# Tuning a minibinder against a methionine synthase

The target is vitamin B12 dependent methionine synthase from Anaerostipes sp. 992a, possibly just one domain of it.

Target sequence: MKLKRLYLRLTSDEIVHAANRYHFGDQMIFFQKVYERVVKCINPVLYYEYDYPEKNQVTAIISLGNGPDQMMENCQERENFLEAYAVECLGLELLSCSYEQFKELIHRERRQFMNAMQFWDADELAIMLPLLQKRWDEVPVSMNEAYALLPSKSVIFYGILEEFSRCTQHLCSHCRHKNCVFRTTTGDNYDI

Starting binder: MKTKEEILKEHGITEEQFQRFVKNAKRSGFGENIPDETYEEQMALWYVKAKKFSDHYKKFHKPV

Modelled complex:
């Protein structure tokens, strides 16, 4: 398996688009302040392995680290529910940013295109995460009793690799907002 | 639009809880540009959404 440390930042336009997507568009001062704190606490990592030669696919884990979880706990203890919600939304946007960086990395290393992502559900986590922990030197995530990943801003997925670039619903639906969001088996769906 | 009182009653939110939420929101700069005419109603709706998220998060995202 390969390990990469990521540098994840949103441009001013991306922050505005994210705020509008999550209905914080009229609250830009608030949203920007939360963003600045979130990026100071993340430690984004990418762990991946090409499932070569059997499949044109890659097994990947992306995690933002424990920082967002610590922010969430502090917010909930202080009843800062708006900030907690904004942290969640910004975490999803930063994960989306990481997918674009991973697409570029795959193209650079393999001259292939990751055109789809298949996120692991709870059943896959229960069966496959222990097997991955035996195969990989280290795994940056664990699973709680509710089959949710820890840290909470983490994903495990299969990337589907092809020889030609195309816009797929898995990646392009994120760009169309509304229901695009990187829905996981953890149930983090926030339609506001 | 439902009134603030209707929204709080429907979701079991006390006036004291709502006023703490508004105080915290103002401290963090949230809602400065919400019109006075609809301020309380909009903030009540925000409280419902934000609290629902926090309850869901606590249920599913605790450390092992």
């Amino acid at each position: 398996m390969k390990l990469k440390r990521l540098y994840l930042r949103l441009t001013s336009d991306e922050i505005v688009h994210a705020a509008n997507r999550y209905h914080f568009g009229d609250q830009m001062i608030f949203f920007q302040k939360v963003y600045e704190r979130v990026v100071k606490c993340i430690n984004p990592v990418l762990y991946y392995e090409y499932d070569y030669p059997e499949k044109n696919q890659v097994t990947a884990i992306i995690s933002l680290g424990n920082g967002p979880d610590q922010m969430m706990e502090n917010c909930q203890e202080r009843e800062n529910f708006l900030e907690a919600y904004a942290v969640e939304c910004l975490g999803l946007e930063l994960l989306s940013c990481s997918y674009e960086q991973f697409k570029e990395l795959i193209h650079r290393e393999r001259r292939q295109f990751m055109n789809a992502m298949q996120f692991w559900d709870a059943d896959e986590l229960a069966i496959m995460l222990p097997l991955l922990q035996k195969r990989w030197d280290e795994v940056p995530v664990s699973m709680n009793e509710a089959y949710a990943l820890l840290p909470s801003k983490s994903v495990i997925f299969y990337g589907i690799l092809e020889e030609f670039s195309r816009c797929t619903q898995h990646l392009c639906s994120h760009c169309r907002h509304k229901n695009c969001v990187f829905r996981t088996t953890t149930g983090d769906n926030y339609d506001i | 639009m439902k009134t603030k009182e209707e929204i709080l009653k429907e979701h079991g939110i006390t006036e004291e809880q709502f006023q703490r939420f508004v105080k915290n929101a103002k401290r963090s700069g949230f809602g400065e540009n919400i019109p006075d005419e609809t301020y309380e109603e909009q903030m009540a709706l925000w409280y419902v959404k934000a609290k629902k998220f926090s309850d869901h998060y606590k249920k599913f995202h605790k450390p092992v």

Every structure and every effect on binding here is a computed prediction, not a measurement.

## Trp46→Phe

Trp46, in the binder's third helix, rests against the target's His23, Phe24, Leu82 and Tyr85. Is the Phe mutant a weaker or stronger partner?

Result: Much weaker, the prediction says. No reliable complex emerges, perhaps because the smaller ring cannot span this broad hydrophobic patch. The starting design remains the baseline.

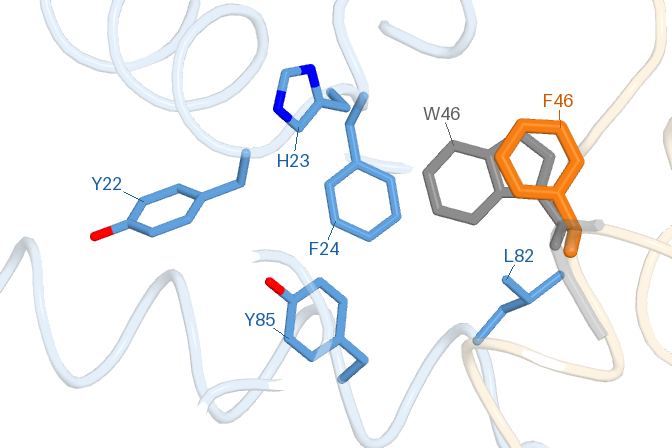
Trp46→Phe near target His23, Phe24, Leu82 and Tyr85, with the old side chain gray, the new one orange and target residues blue. Each close-up shows one of several predicted models, with close polar atoms joined by dashes; the text counts only contacts that most of the models share.

## Met43→Gly

Met43, in the same helix, only grazes target Leu82. Claim: Gly here makes a better binder. Agree or disagree?

Result: Disagree; predicted binding is far worse, with no convincing placement. So light a contact hardly explains this, but glycine may destabilize the helix.

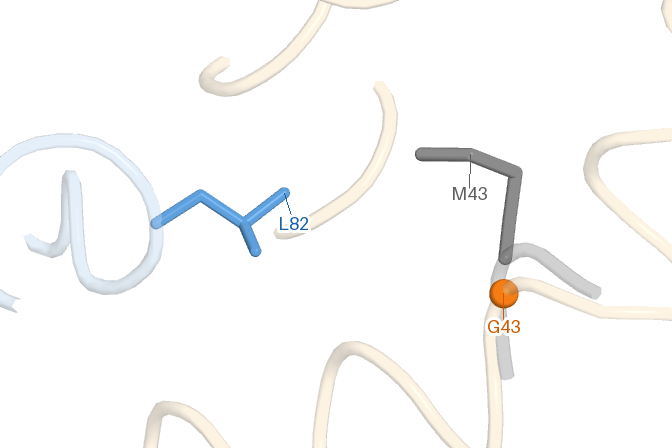
Met43→Gly beside target Leu82.

## Phe30→Lys

The binder's loop residue Phe30 nestles among the target's Phe24, Gln27, Phe30 and Leu82. Does Lys impair binding?

Result: Yes, severely, in the prediction. The binder finds no dependable position, probably because a charged chain suits this largely oily pocket poorly.

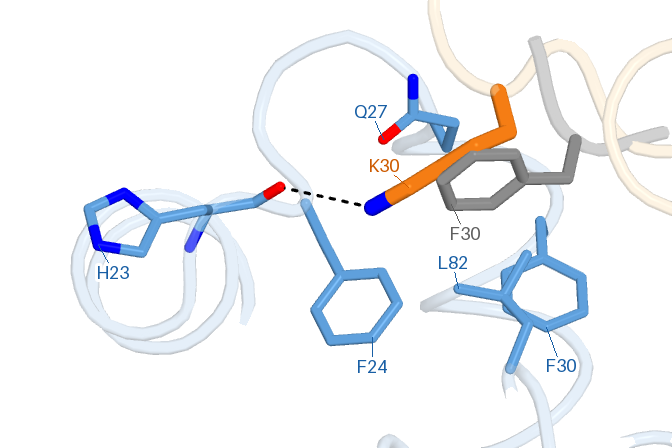
Phe30→Lys among target Phe24, Gln27, Phe30 and Leu82.

## Lys49→Asn + His61→Tyr

In the binder's third helix, Lys49 touches target Ile192 and His61 touches Ser152. If the baseline acquires both substitutions, which way does binding move?

Result: Upward, by prediction, and this becomes the baseline. Asn49 meets target Tyr190, while Tyr61 covers Ala148 and Leu150 as well as Ser152. The larger ring plausibly buries more surface, though either substitution could contribute.

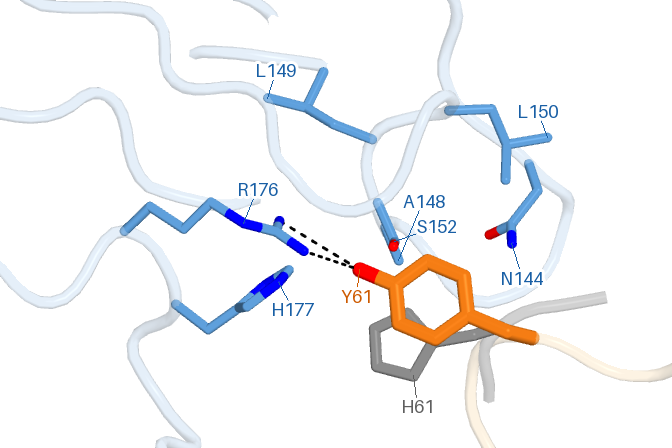
His61→Tyr near target Ala148, Leu150 and Ser152.

## Phe21→Ala

From the binder's second helix, Phe21 leans on target Phe81 and Leu82. Does Ala make a weaker or stronger partner?

Result: Weaker, as modelled, so Phe stays. Ala21 makes no lasting contact, its methyl group apparently too short to reach that hydrophobic pair.

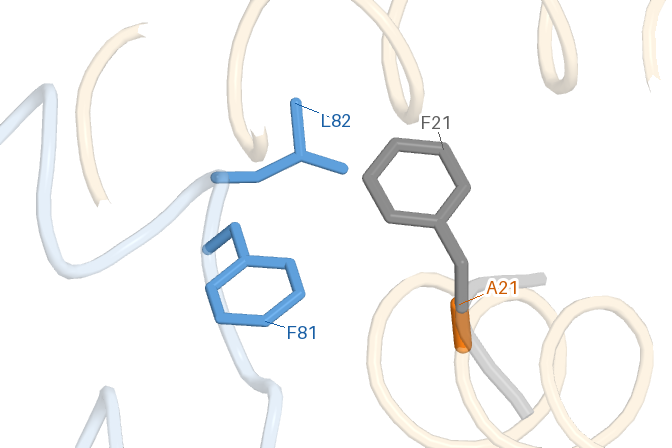
Phe21→Ala beside target Phe81 and Leu82.

## Ala50→Leu + Phe53→Met

In the third helix, binder Ala50 sits against target Phe81 and Leu82, and Phe53 against Met72, Ala84, Tyr85, Glu88 and Val181. Claim: this mutant beats the baseline. Agree or disagree?

Result: Disagree; computed binding is much worse. The binder shifts, leaving Leu50 on target Tyr85 and Met53 on Tyr85 and Glu88, and binder Arg20 loses its salt bridge to Glu79. Crowding at 50, the missing ring at 53, or both could be responsible.

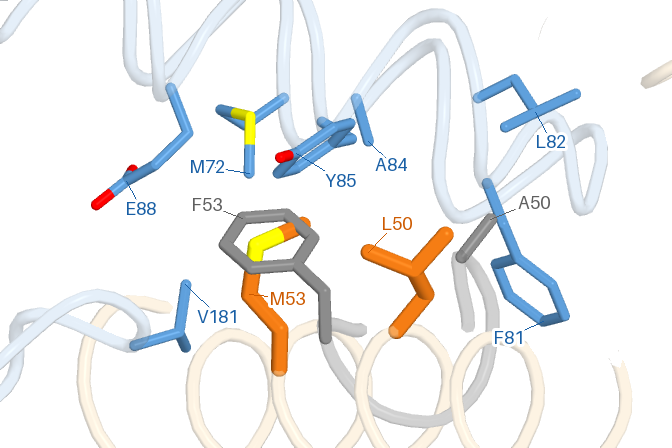
Ala50→Leu + Phe53→Met near target Met72, Phe81, Leu82 and Tyr85.

## His56→Ile + Tyr61→Leu

Binder His56, also in the third helix, touches target Val181 and hydrogen-bonds to the backbone of Asn179. Tyr61 covers target Ala148, Leu150 and Ser152. Do these substitutions impair binding?

Result: Yes, predicted binding drops sharply. Ile56 keeps only Val181, Leu61 merely brushes Ser152, and the backbone of binder Phe60 loses its hydrogen bond to target Asn144. Leucine may be a poor stand-in for a flat ring, but the two effects cannot be separated.

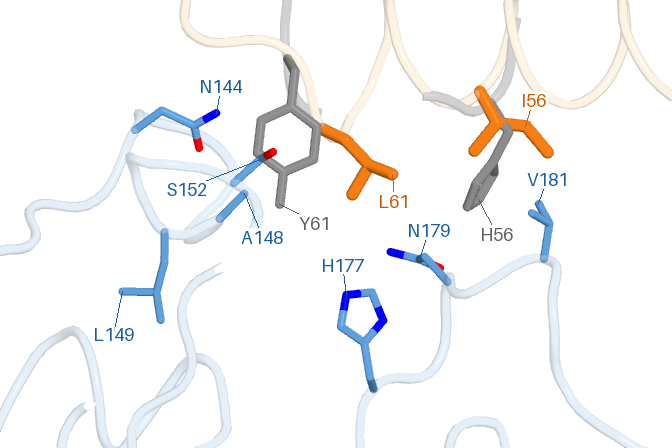
His56→Ile + Tyr61→Leu near target Ala148, Ser152, Asn179 and Val181.

## Lys51→Arg

Lys51, midway along the binder's third helix, lies against target Phe81. Where would Arg send binding?

Result: Downward, by prediction, so Lys stays. Arg51 holds no stable contact, and binder Tyr61 slips off target Leu150. The charge is unchanged, so lysine's hydrocarbon stem may simply fit the ring better.

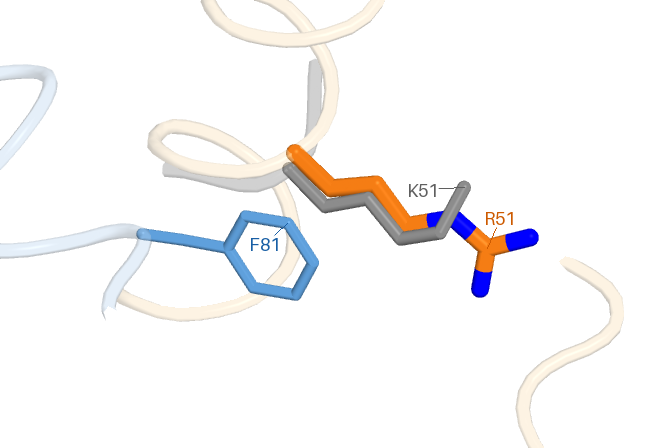
Lys51→Arg beside target Phe81.

## Gly29→Phe

Binder Gly29, in the loop after the second helix, lightly touches target Gln27 and Phe30. Is the Phe mutant a weaker or stronger partner?

Result: Far weaker in the prediction, which yields no trustworthy complex. The loop may need glycine's flexibility, or lack room for a ring.

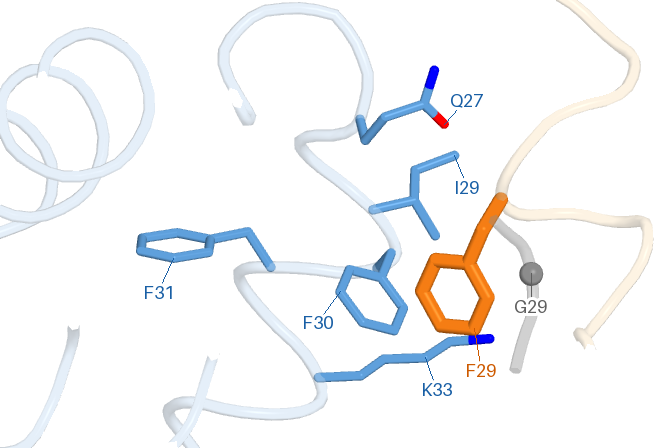
Gly29→Phe laid onto the earlier design's pose, near target Gln27 and Phe30.

## Tyr57→Trp

Tyr57, in the binder's third helix, touches target Met72. Claim: Trp binds better. Agree or disagree?

Result: Agree, it is predicted to bind better and becomes the baseline. Trp57 keeps Met72, adds target Gln76 and Ser152, and hydrogen-bonds to Glu88. Binder Lys62 also gains a salt bridge to target Glu73. The double ring seems to fill space that tyrosine left open.

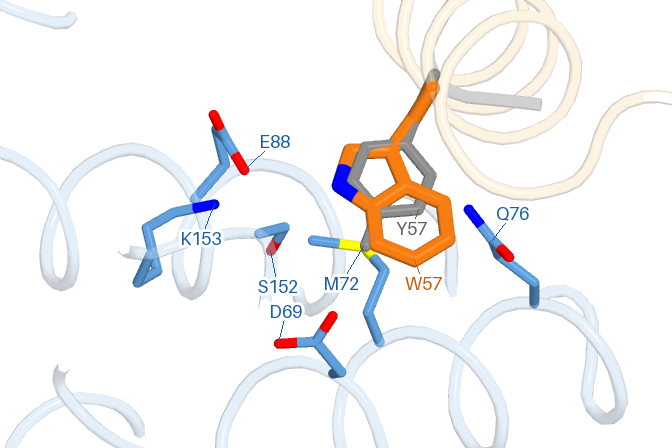
Tyr57→Trp among target Met72, Gln76, Glu88 and Ser152.

## Phe30→Leu + Trp57→Phe

Binder Phe30 fills the pocket by target Phe24 and Leu82, while Trp57 contacts Met72, Gln76, Glu88 and Ser152. Does shrinking both impair binding?

Result: Yes, greatly; the prediction no longer places the binder with confidence. Both side chains remain hydrophobic, which suggests that size and shape matter at one or both sites.

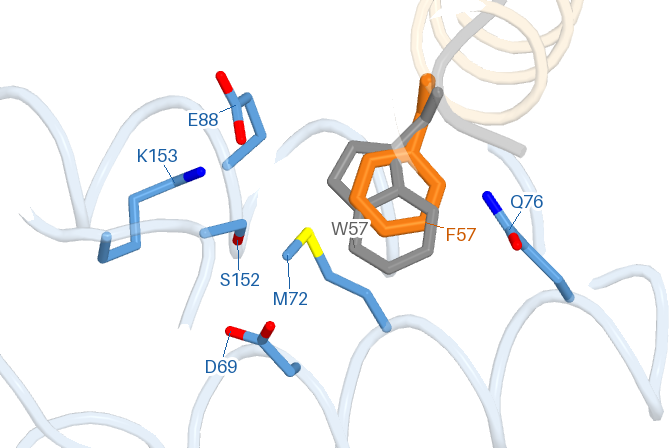
Trp57→Phe near target Met72, Gln76, Glu88 and Ser152.

## Phe30→Tyr + Phe53→Trp

Binder Phe30 occupies that same pocket, and Phe53 now touches target Met72, Tyr85 and Glu88. If both grow, which way does binding move?

Result: Steeply downward, as computed. Tyr30 keeps the same neighbors and Trp53 adds target Gln76 and Ala84, but binder Ala50 leaves Leu82 and Trp57 loses its bond to Glu88. The contacts do not clearly explain so large a drop; a buried hydroxyl or an oversized ring might.

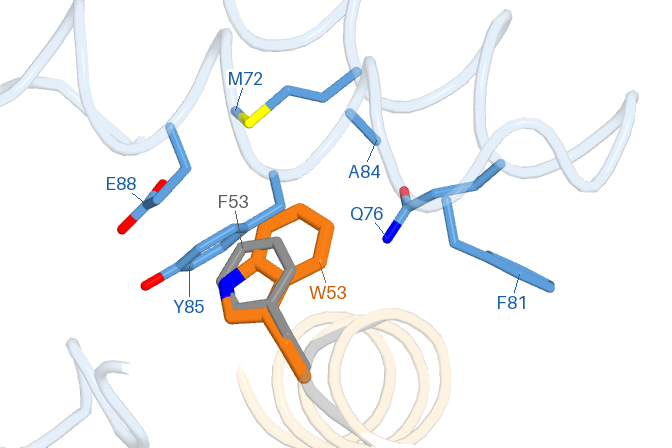
Phe53→Trp near target Met72, Gln76, Ala84 and Tyr85, with the old binder laid onto the new pose.

## Gln19→Tyr + Trp57→Leu

Gln19, in the binder's second helix, has no regular target contact, while Trp57 spans target Met72, Gln76, Glu88 and Ser152. Is this mutant a weaker or stronger partner?

Result: Much weaker, by prediction, with no credible docking. Losing tryptophan's broad face is the likelier cause, though Tyr19 cannot be ruled out.

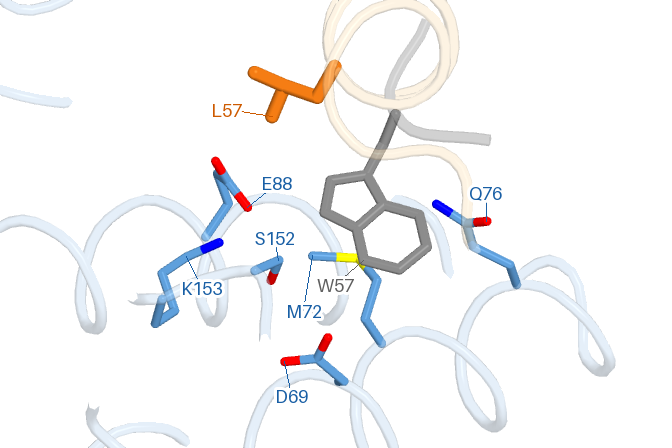
Trp57→Leu near target Met72, Gln76, Glu88 and Ser152.

## Phe53→Tyr

Binder Phe53 rests on target Met72, Tyr85 and Glu88. Claim: adding a hydroxyl improves binding. Agree or disagree?

Result: Disagree; modelled binding is worse, so Phe stays. Tyr53 trades target Met72 for Phe182 and hydrogen-bonds to Glu88, while binder Trp57 loses its bond to that residue. The hydroxyl seems to displace existing interactions for no net benefit.

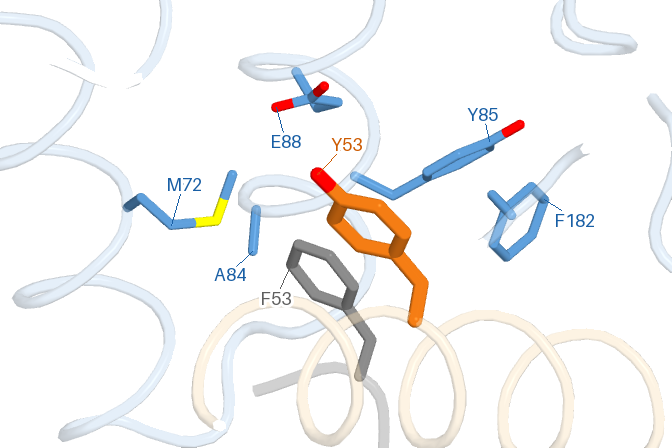
Phe53→Tyr among target Met72, Tyr85, Glu88 and Phe182.

## Tyr61→Ile

Binder Tyr61 lies across target Ala148, Leu150 and Ser152. Does Ile alone impair binding?

Result: Yes, heavily, in the prediction. Ile61 gives up all three contacts and makes only a backbone hydrogen bond to target Asn144. As with leucine, a short branched chain appears unable to cover this surface.

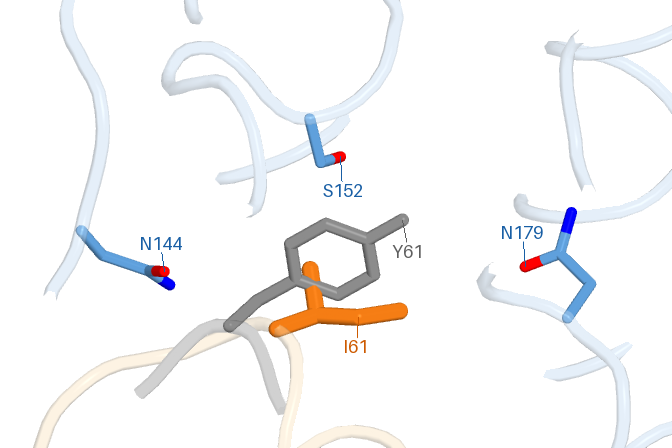
Tyr61→Ile near target Asn144 and Ser152, with the old binder laid onto the new pose.

## Ser28→Asp + His56→Ala

Ser28, ending the binder's second helix, touches target Phe30. His56 has no persistent target contact in the current baseline. With both substituted, which way does binding move?

Result: Upward, as predicted, making this the baseline. Asp28 keeps target Phe30 and hydrogen-bonds to Asn80, despite the like charge of nearby Glu83. Ala56 makes no stable contact either. The new bond may help, as may alanine's preference for helices, but neither is tested alone.

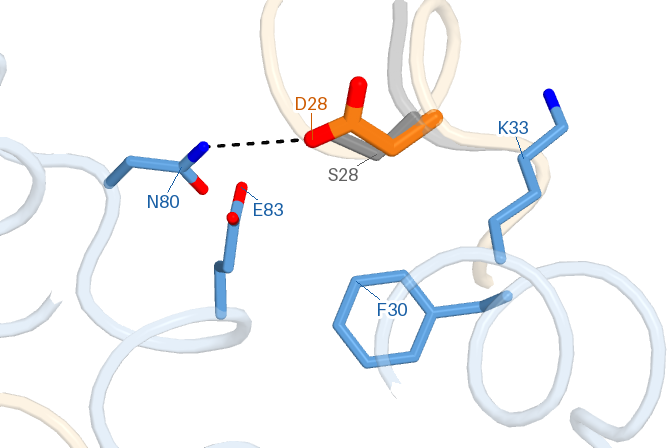
Ser28→Asp near target Phe30, Asn80 and Glu83.

## Asp36→Ala + Lys58→Arg

The binder's loop residue Asp36 makes no consistent target contact, and Lys58, in the third helix, touches target Gln76. Is this mutant a weaker or stronger partner?

Result: Apparently neither; predicted binding is about equal, and the baseline stands. Ala36 stays off the interface and Arg58 still touches Gln76, so little changes for the target.

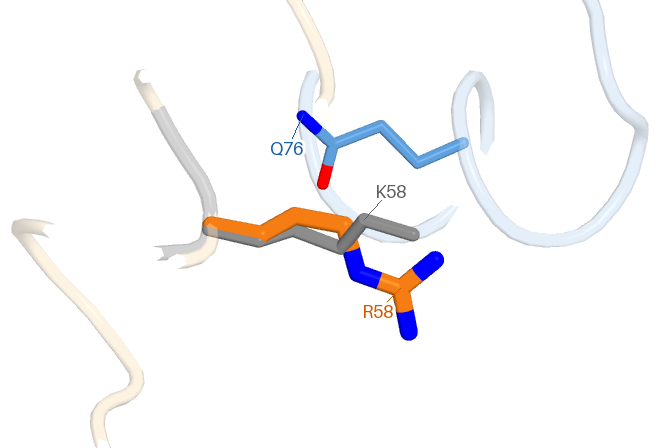
Lys58→Arg beside target Gln76.

## The final design

The best design carries Ser28→Asp + Lys49→Asn + His56→Ala + Tyr57→Trp + His61→Tyr. It is predicted to bind far better than the starting binder, with a confidently modelled interface.

Final sequence: MKTKEEILKEHGITEEQFQRFVKNAKRDGFGENIPDETYEEQMALWYVNAKKFSDAWKKFYKPV

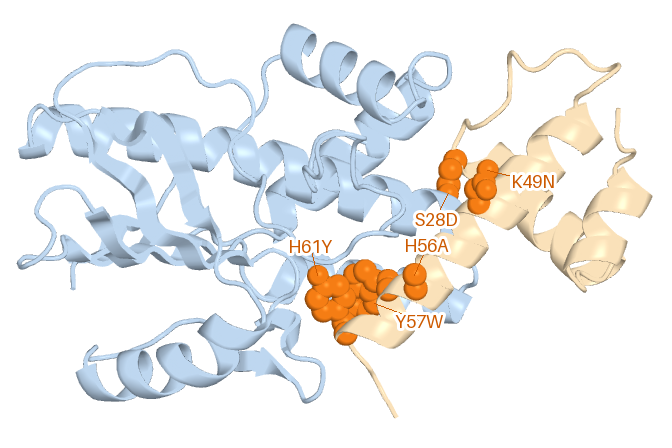
The final complex, with the target pale blue, the binder pale orange and side chains that differ from the start as orange spheres.

## What this target wants

The predictions favor aromatic side chains matched to their sites. Binder Phe21, Phe30 and Trp46 cover the hydrophobic surface formed by target Phe24, Phe30, Phe81 and Leu82. Further along, they favor Phe53 against target Met72 and Tyr85, Trp57 against Met72, Gln76 and Ser152, and Tyr61 across Ala148 and Leu150.

Polar contacts surround this core in the final model: binder Arg20 pairs with target Glu79, Asp28 with Asn80, and Lys62 with Glu73, while the backbone at 60 and 61 bonds to Asn144. The predictions also favor keeping binder Gly29, Met43 and Lys51, and probably a small residue at 50.

They argue against shrinking the aromatic anchors, putting a charge at binder position 30, adding bulk at 29, or placing glycine at 43. Bigger is not always better either: tryptophan helps at 57, but no replacement tried for Phe53 gives a better predicted binder.